Researcher: This site mixes exposed hydrophobic side chains and a stretch of strand with acidic and basic residues. How can a nanobody cover the greasy parts while satisfying the polar groups around them? The target is a type IV restriction endonuclease Mrr domain-containing protein from Clostridium perfringens.

Target sequence: MDDLDDRDFEIFCAEVFKKQGFKVFLTQETGDYGRDLIINDNIYVECKKFDENNSVGRPILQKLLGAMDMFNIEKGIVITTGKYSNTAKEAAKMSGKLILWDSKDLFKFLMADKKKAQKMIYR

Starting nanobody, numbered sequentially rather than by an antibody scheme: QVQLQESGGGLVQAGSSLRLACAATGSDGEIFQMGWYRQAPGKQRGMVAIIKSGGTTKYADSVKGRFTISRDNAKNTVYLQMNSLKPEDTATYYCHAIERIYSPTIDTIYEYWGQGTQVTVSS

Structure prediction before any mutation:
């Protein structure tokens, strides 16, 4: 159930980006490549479906940053249904390359018109 | 499922040339990008050269002017001509391929790595 929920969340996020007019590739479910989506060929996205009380920690962000560095990607997005730990928030701030979204952010993005959705990514 | 077969590595003296080859087989889609990455002991794996199916190339600064990447789209084979080799070029060289599979719902990508071939440049 948890593996199905994780993949379903990844697919949902992919559909939201596609609806908002972004070019989207979903990575294969198996194999650990450090990101779940590639948007516009130059932004990596990691999607983590967590229970409300669970936190995305620094290791998840470091894994995404590692994939970004390997492939020369300068912008990444983490999306979670849970929370972010303080060490994760600090890691994102120190990198300057990551946008951290929770469910409220994802909902705002889903409900935005396409012009606002672009500004949420490229500000 | 894509399989990558690498060849052409070896031990050579500084100033020598080598030509690496990597053939991709078993693709169900477009092999959008192929390339070479290298990893020396204690270092992170880094991009050496990449080439897209349309012919666009990119090189690491450290190899520009000395290395040339080329691709035979009919054979799905990428080549790396390495001229004027230096001891700092010593590394395991990994073939990398990006497969794109297009779908009416969500497009997917798959990434594949070769097993690696050793290039050793002695002074």

Modeller: The structures and outcomes here are all computed, and nothing is measured at the bench. At the start, the binder's CDR3 runs along the target's strand, with backbone hydrogen bonds to L26 and Q28. Binder Y37, H96 and W113 cover a helical patch at target M70 and F71. Each mutant is built on and compared with the baseline, the best design so far.

Researcher: What does T108->D + I109->V do in CDR3?

Modeller: It is computed to be strongly unfavorable. Binder T108 only grazes the strand, while I109 rests on target F25, T27 and I38 and bonds through its backbone to L26 and Q28. The mutant has no reliable pose, so I cannot separate the added charge from the trimmed side chain.

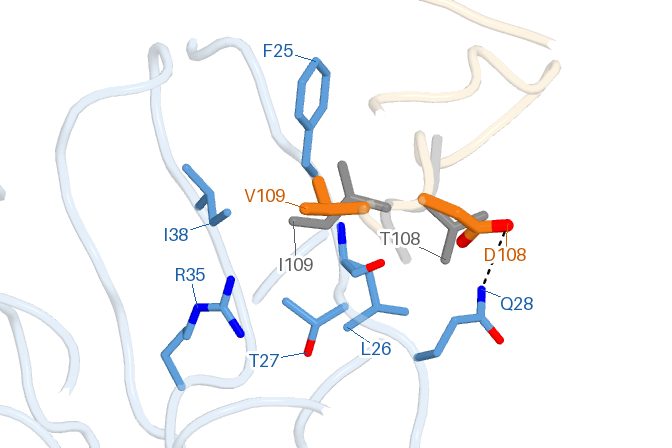
I109->V + T108->D near target F25, L26, T27 and I38, with old side chains gray, new ones orange and target residues blue. These views use one predicted model apiece and draw its polar contacts as dashes; only those that persist from model to model count as bonds in the text.

Researcher: And R100->H + E111->I, in the same loop?

Modeller: That pair is expected to hurt. H100 still touches target F25 but lacks the arginine's salt bridge to D41. I111 finds target F71, giving up the glutamate's contacts with Y33 and salt bridge to R35. The new hydrophobic contact apparently does not repay those losses.

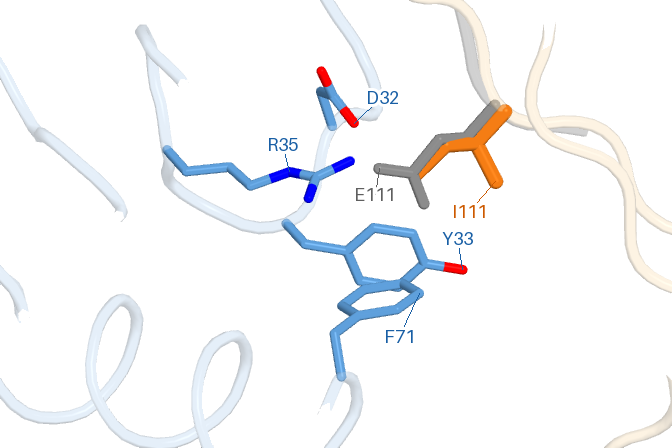
E111->I among target Y33, R35 and F71.

Researcher: How does I106->G + T108->K fare?

Modeller: The computed effect is very unfavorable, leaving no dependable pose. Binder I106 sits against target A14 and L26. Glycine would remove that packing and loosen the loop, though the lysine could also contribute.

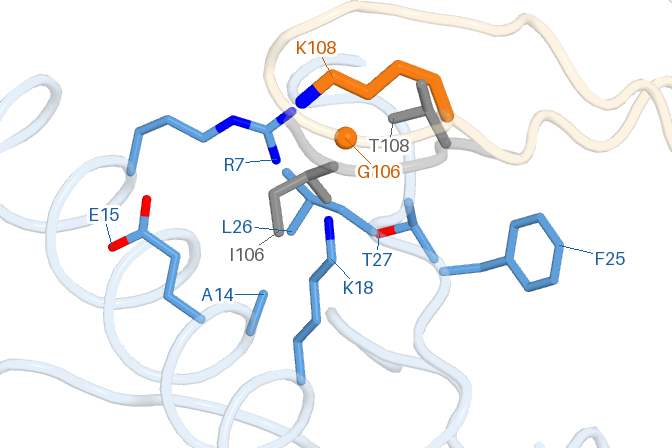
I106->G + T108->K laid onto the baseline pose, near target R7, A14 and L26.

Researcher: What about I106->M + D107->F + Y110->W?

Modeller: Expect them to hurt badly. In the baseline, binder D107 lies on target F25 and pairs its backbone with L26, while Y110 leans on Q28. The mutant cannot be placed confidently. Larger side chains may crowd the strand, but no single change can be blamed.

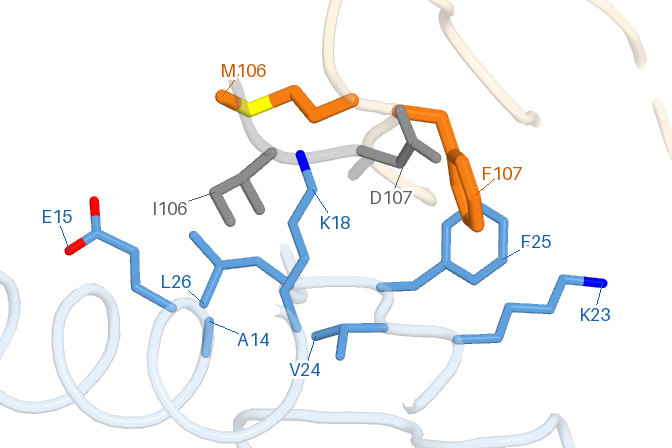
D107->F + I106->M laid onto the baseline pose, near target A14, F25 and L26.

Researcher: Suppose we take K58->Q + D107->V, spanning CDR2 and CDR3.

Modeller: This is computed to be highly unfavorable, again without a trustworthy pose. Binder K58 hardly reaches target N72, which puts more suspicion on position 107. Valine can make the same backbone bond, so the aspartate may matter for the loop's shape or solvation.

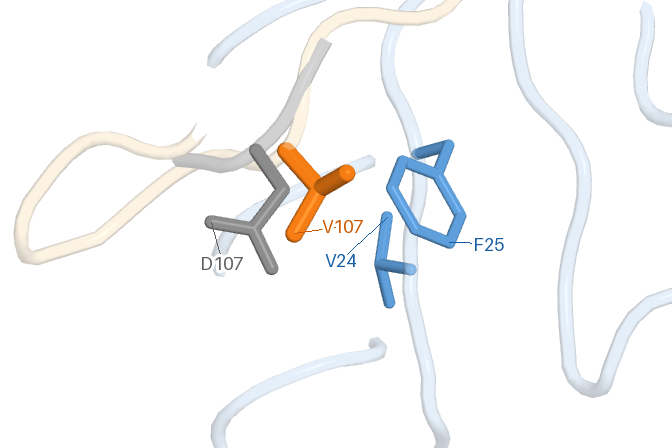
D107->V laid onto the baseline pose, beside target V24 and F25.

Researcher: Where does I106->V + D107->L + E111->W land?

Modeller: It is expected to hurt a great deal, and no convincing complex emerges. It replaces D107 again and removes the acid that pairs with target R35. Either could outweigh the modest trimming at 106.

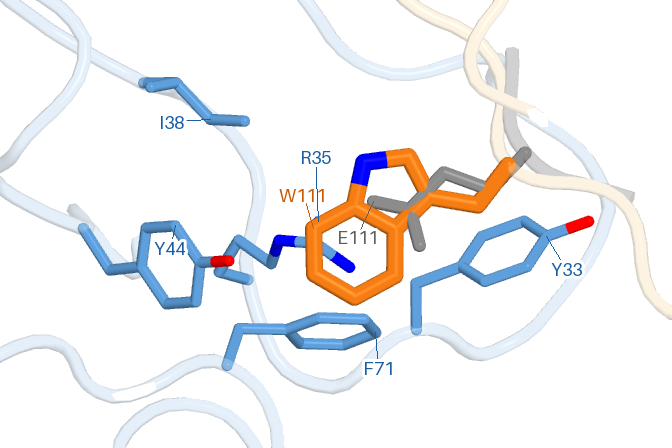
E111->W laid onto the baseline pose, among target Y33, R35 and F71.

Researcher: What happens with I109->V + Y110->R?

Modeller: The pair is computed to be favorable and becomes the baseline. V109 keeps the backbone bonds and the packing on target F25 and T27, losing I38. R110 leans on target Q28 as tyrosine did. These contacts do not explain the gain. Since valine is tolerated here, T108->D looks the likelier problem in the first mutant.

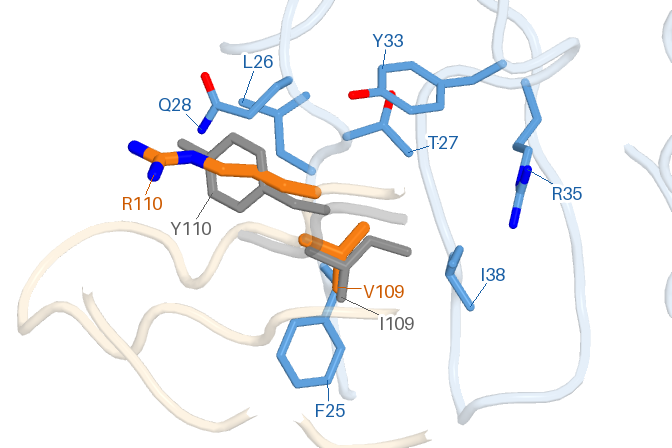
I109->V + Y110->R beside target F25, T27, Q28 and I38.

Researcher: From there, I106->S + D107->W?

Modeller: That is expected to hurt severely, and the pose becomes uncertain. Binder I106 now touches target A14, E15 and L26. Serine would offer little nonpolar surface there, while tryptophan puts a large ring in the aspartate's place.

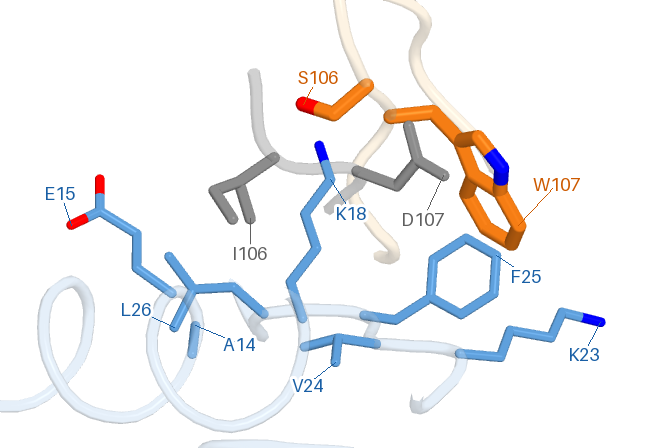
D107->W + I106->S laid onto the baseline pose, near target A14, E15, F25 and L26.

Researcher: And I106->Y + D107->W?

Modeller: Also strongly unfavorable in the computation, with no credible pose. Whether 106 is small or aromatic, the result is the same. That points toward the shared loss of D107 beside target F25, without isolating it.

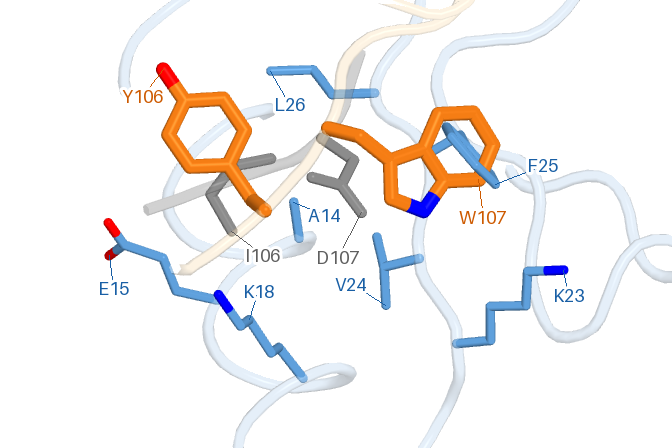
D107->W + I106->Y laid onto the baseline pose, near target A14, K18, F25 and L26.

Researcher: How about R100->M + T108->K?

Modeller: Together they are expected to hurt. M100 keeps target F25 and escapes the like charge of K23, but loses the D41 salt bridge. K108 touches target L26, as threonine does in this baseline, yet brings positive charge near R7, a plausible repulsion. Binder Y102 also leaves F25, and new framework bonds to target G66 and M70 do not compensate.

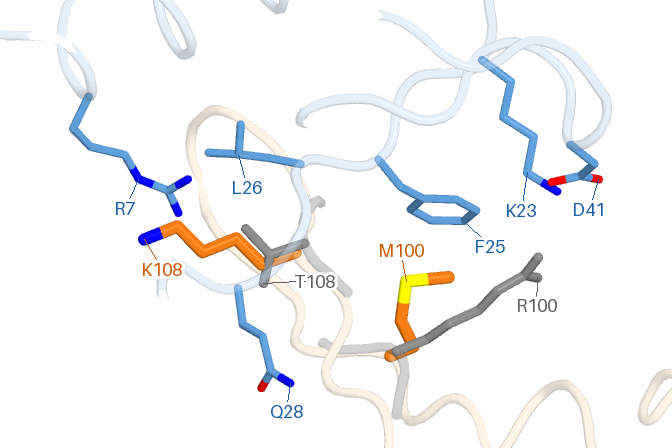
R100->M + T108->K near target R7, K23, F25 and D41.

Researcher: What comes of R110->G + E111->D?

Modeller: This is computed to be strongly favorable, and both changes enter the baseline. G110 largely lets go of target Q28, while the shorter D111 preserves the Y33 packing and R35 salt bridge. Binder E99 and Y112 now hydrogen-bond to Q28, and V109 reaches target I38. Glycine may give the loop room to settle, though the credit belongs to the pair.

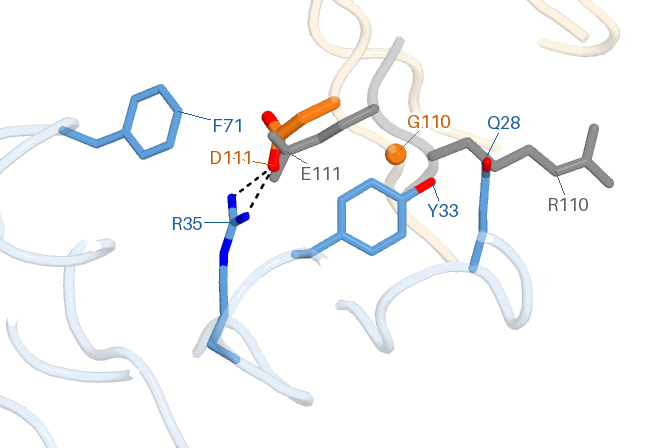
E111->D + R110->G near target Q28, Y33 and R35.

Researcher: What is the effect of R100->A + I101->D + I106->V?

Modeller: It is computed to be unfavorable. A100 keeps target F25 but cannot pair with D41, D101 makes no lasting contact, and V106 holds L26 without A14. Framework contacts appear, but the newly gained Q28 bonds and I38 packing vanish, suggesting that CDR3 sits less snugly.

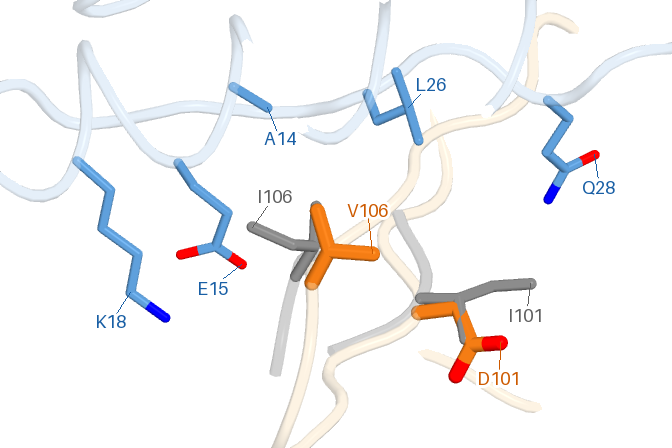
I106->V + I101->D near target A14, L26 and Q28.

Researcher: And H96->Y + V109->I?

Modeller: Those are expected to hurt. Y96 lies on target F71 just as histidine does, and I109 keeps all of valine's partners along the strand. The extra bulk gains no new partner, and the contacts leave the decline unexplained.

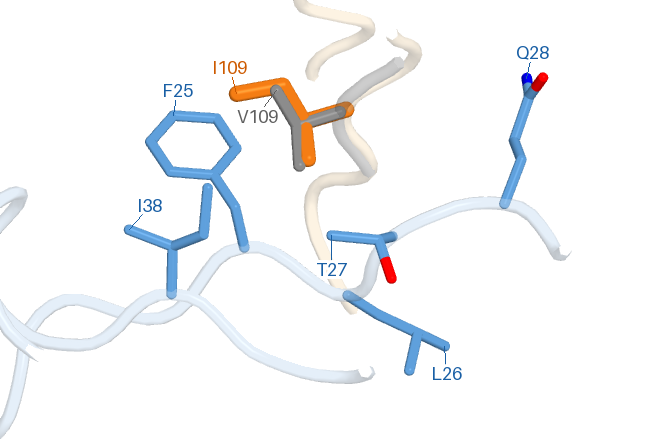
V109->I against target F25, T27 and I38.

Researcher: What about F32->Y + K52->Q + I106->V, one change in each CDR?

Modeller: The combination is expected to help and is carried forward. Binder F32 has no stable contact, whereas Y32 packs on target F25 and D41 and hydrogen-bonds to K23 and D41. A hydroxyl can both donate and accept, which suits that base and acid. Q52 only brushes D41, and V106 shifts from target A14 and L26 to A14, E15 and V24.

In the framework, binder Q44 bonds to the backbone of target G66, and M47 to that of M70. Binder R100 loses both its D41 salt bridge and its closeness to K23, and E99 releases target Q28. The tyrosine is an appealing explanation, but it is not tested alone.

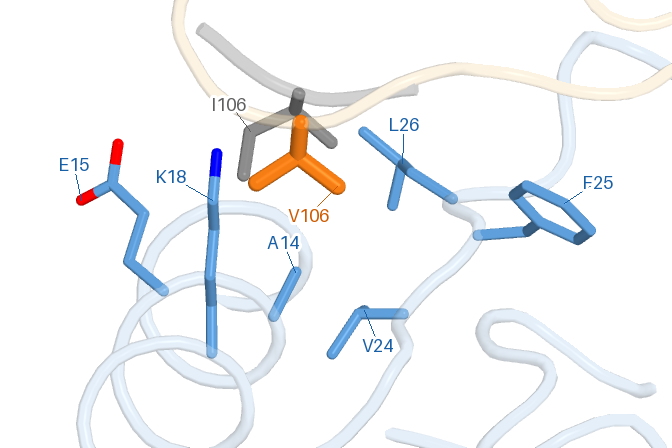
I106->V among target A14, E15, V24 and L26.

Researcher: How does V106->P + V109->L compare?

Modeller: It is computed to be much less favorable. P106 trades valine's partners for target L26, and neighboring binder T105 loses its backbone bond to target K18, perhaps because proline constrains the loop. L109 keeps the strand pairing and F25 but swaps target T27 for I38.

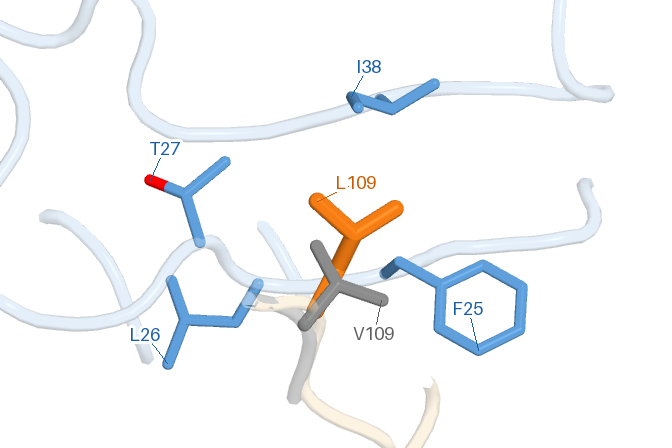
V109->L beside target F25, T27 and I38.

Researcher: And Y32->H + T105->S?

Modeller: They are expected to hurt substantially. S105 retains the backbone bond to target K18, but H32 loses all the tyrosine's contacts, probably because it is too short. The framework bonds to target G66 and M70 also go. Binder R100 returns to D41 and E99 to Q28, without rescuing the design.

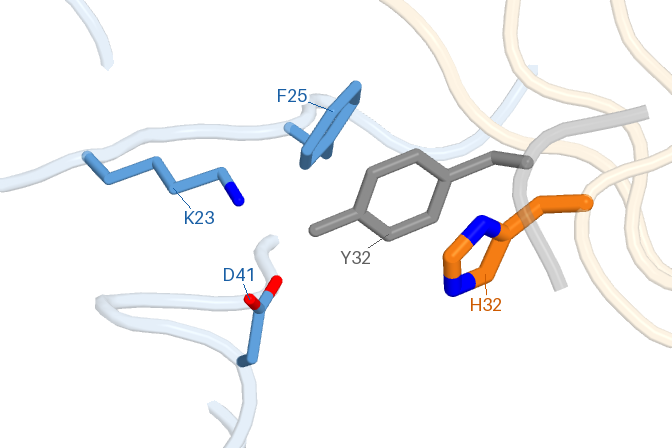
Y32->H near target K23, F25 and D41.

Researcher: What does Y32->T + Q52->R + V106->Q give?

Modeller: A strongly unfavorable computed result. Neither T32 nor R52 holds on to the target. Q106 hydrogen-bonds to target K18 and touches L26, but leaves A14, E15 and V24. The same framework bonds disappear again, which suggests that Y32 helps seat the whole nanobody.

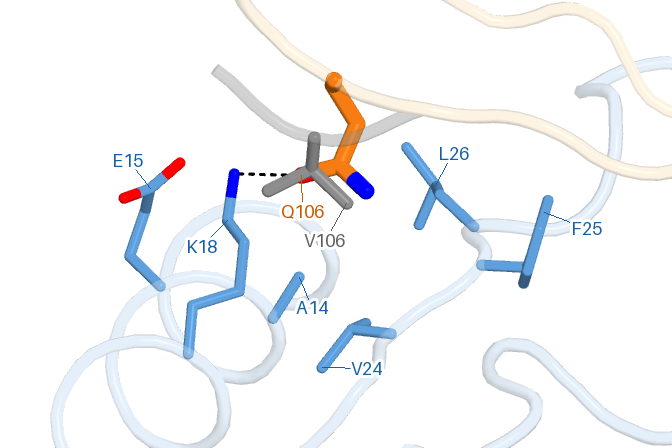
V106->Q among target A14, K18, V24 and L26.

Researcher: Which design comes out best overall?

Modeller: The one carrying F32->Y + K52->Q + I106->V + I109->V + Y110->G + E111->D. It is computed to be far more favorable than the start, with a confidently predicted interface.

Its sequence: QVQLQESGGGLVQAGSSLRLACAATGSDGEIYQMGWYRQAPGKQRGMVAIIQSGGTTKYADSVKGRFTISRDNAKNTVYLQMNSLKPEDTATYYCHAIERIYSPTVDTVGDYWGQGTQVTVSS

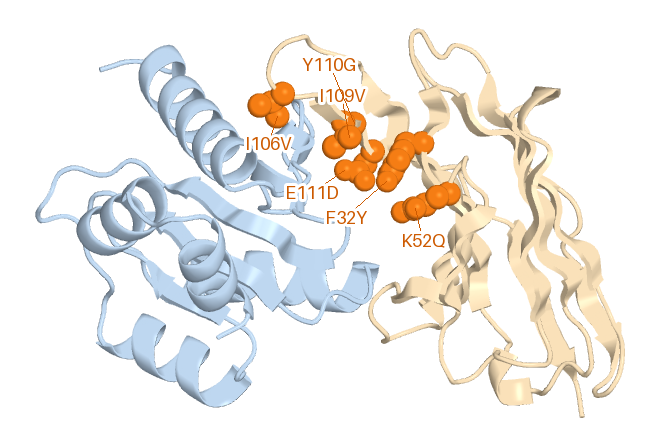
The whole final complex, with the target pale blue, the binder pale orange and side chains that differ from the start as orange spheres.

Researcher: So what does this target want from a binder?

Modeller: The predictions favor a CDR3 whose backbone pairs with target L26 and Q28 through positions 107 and 109, and reaches target K18 through 105. They favor compact, branched hydrophobic side chains at 106, near target A14, and at 109, over F25 and T27. Glycine at 110 works alongside a short acid at 111 facing target R35. Tyrosine at 32 links target K23 and D41, while binder Y37, H96 and W113 cover the M70 and F71 patch.

They disfavor hydrophobic replacements for binder D107 or the acid at 111, charge at 108, glycine or proline at 106, and shorter residues at 32. Mutants replacing R100 also fare worse, although its salt bridge is absent from the best design. Every mutant combines changes, so these preferences are inferred from groups, and real binding remains unknown.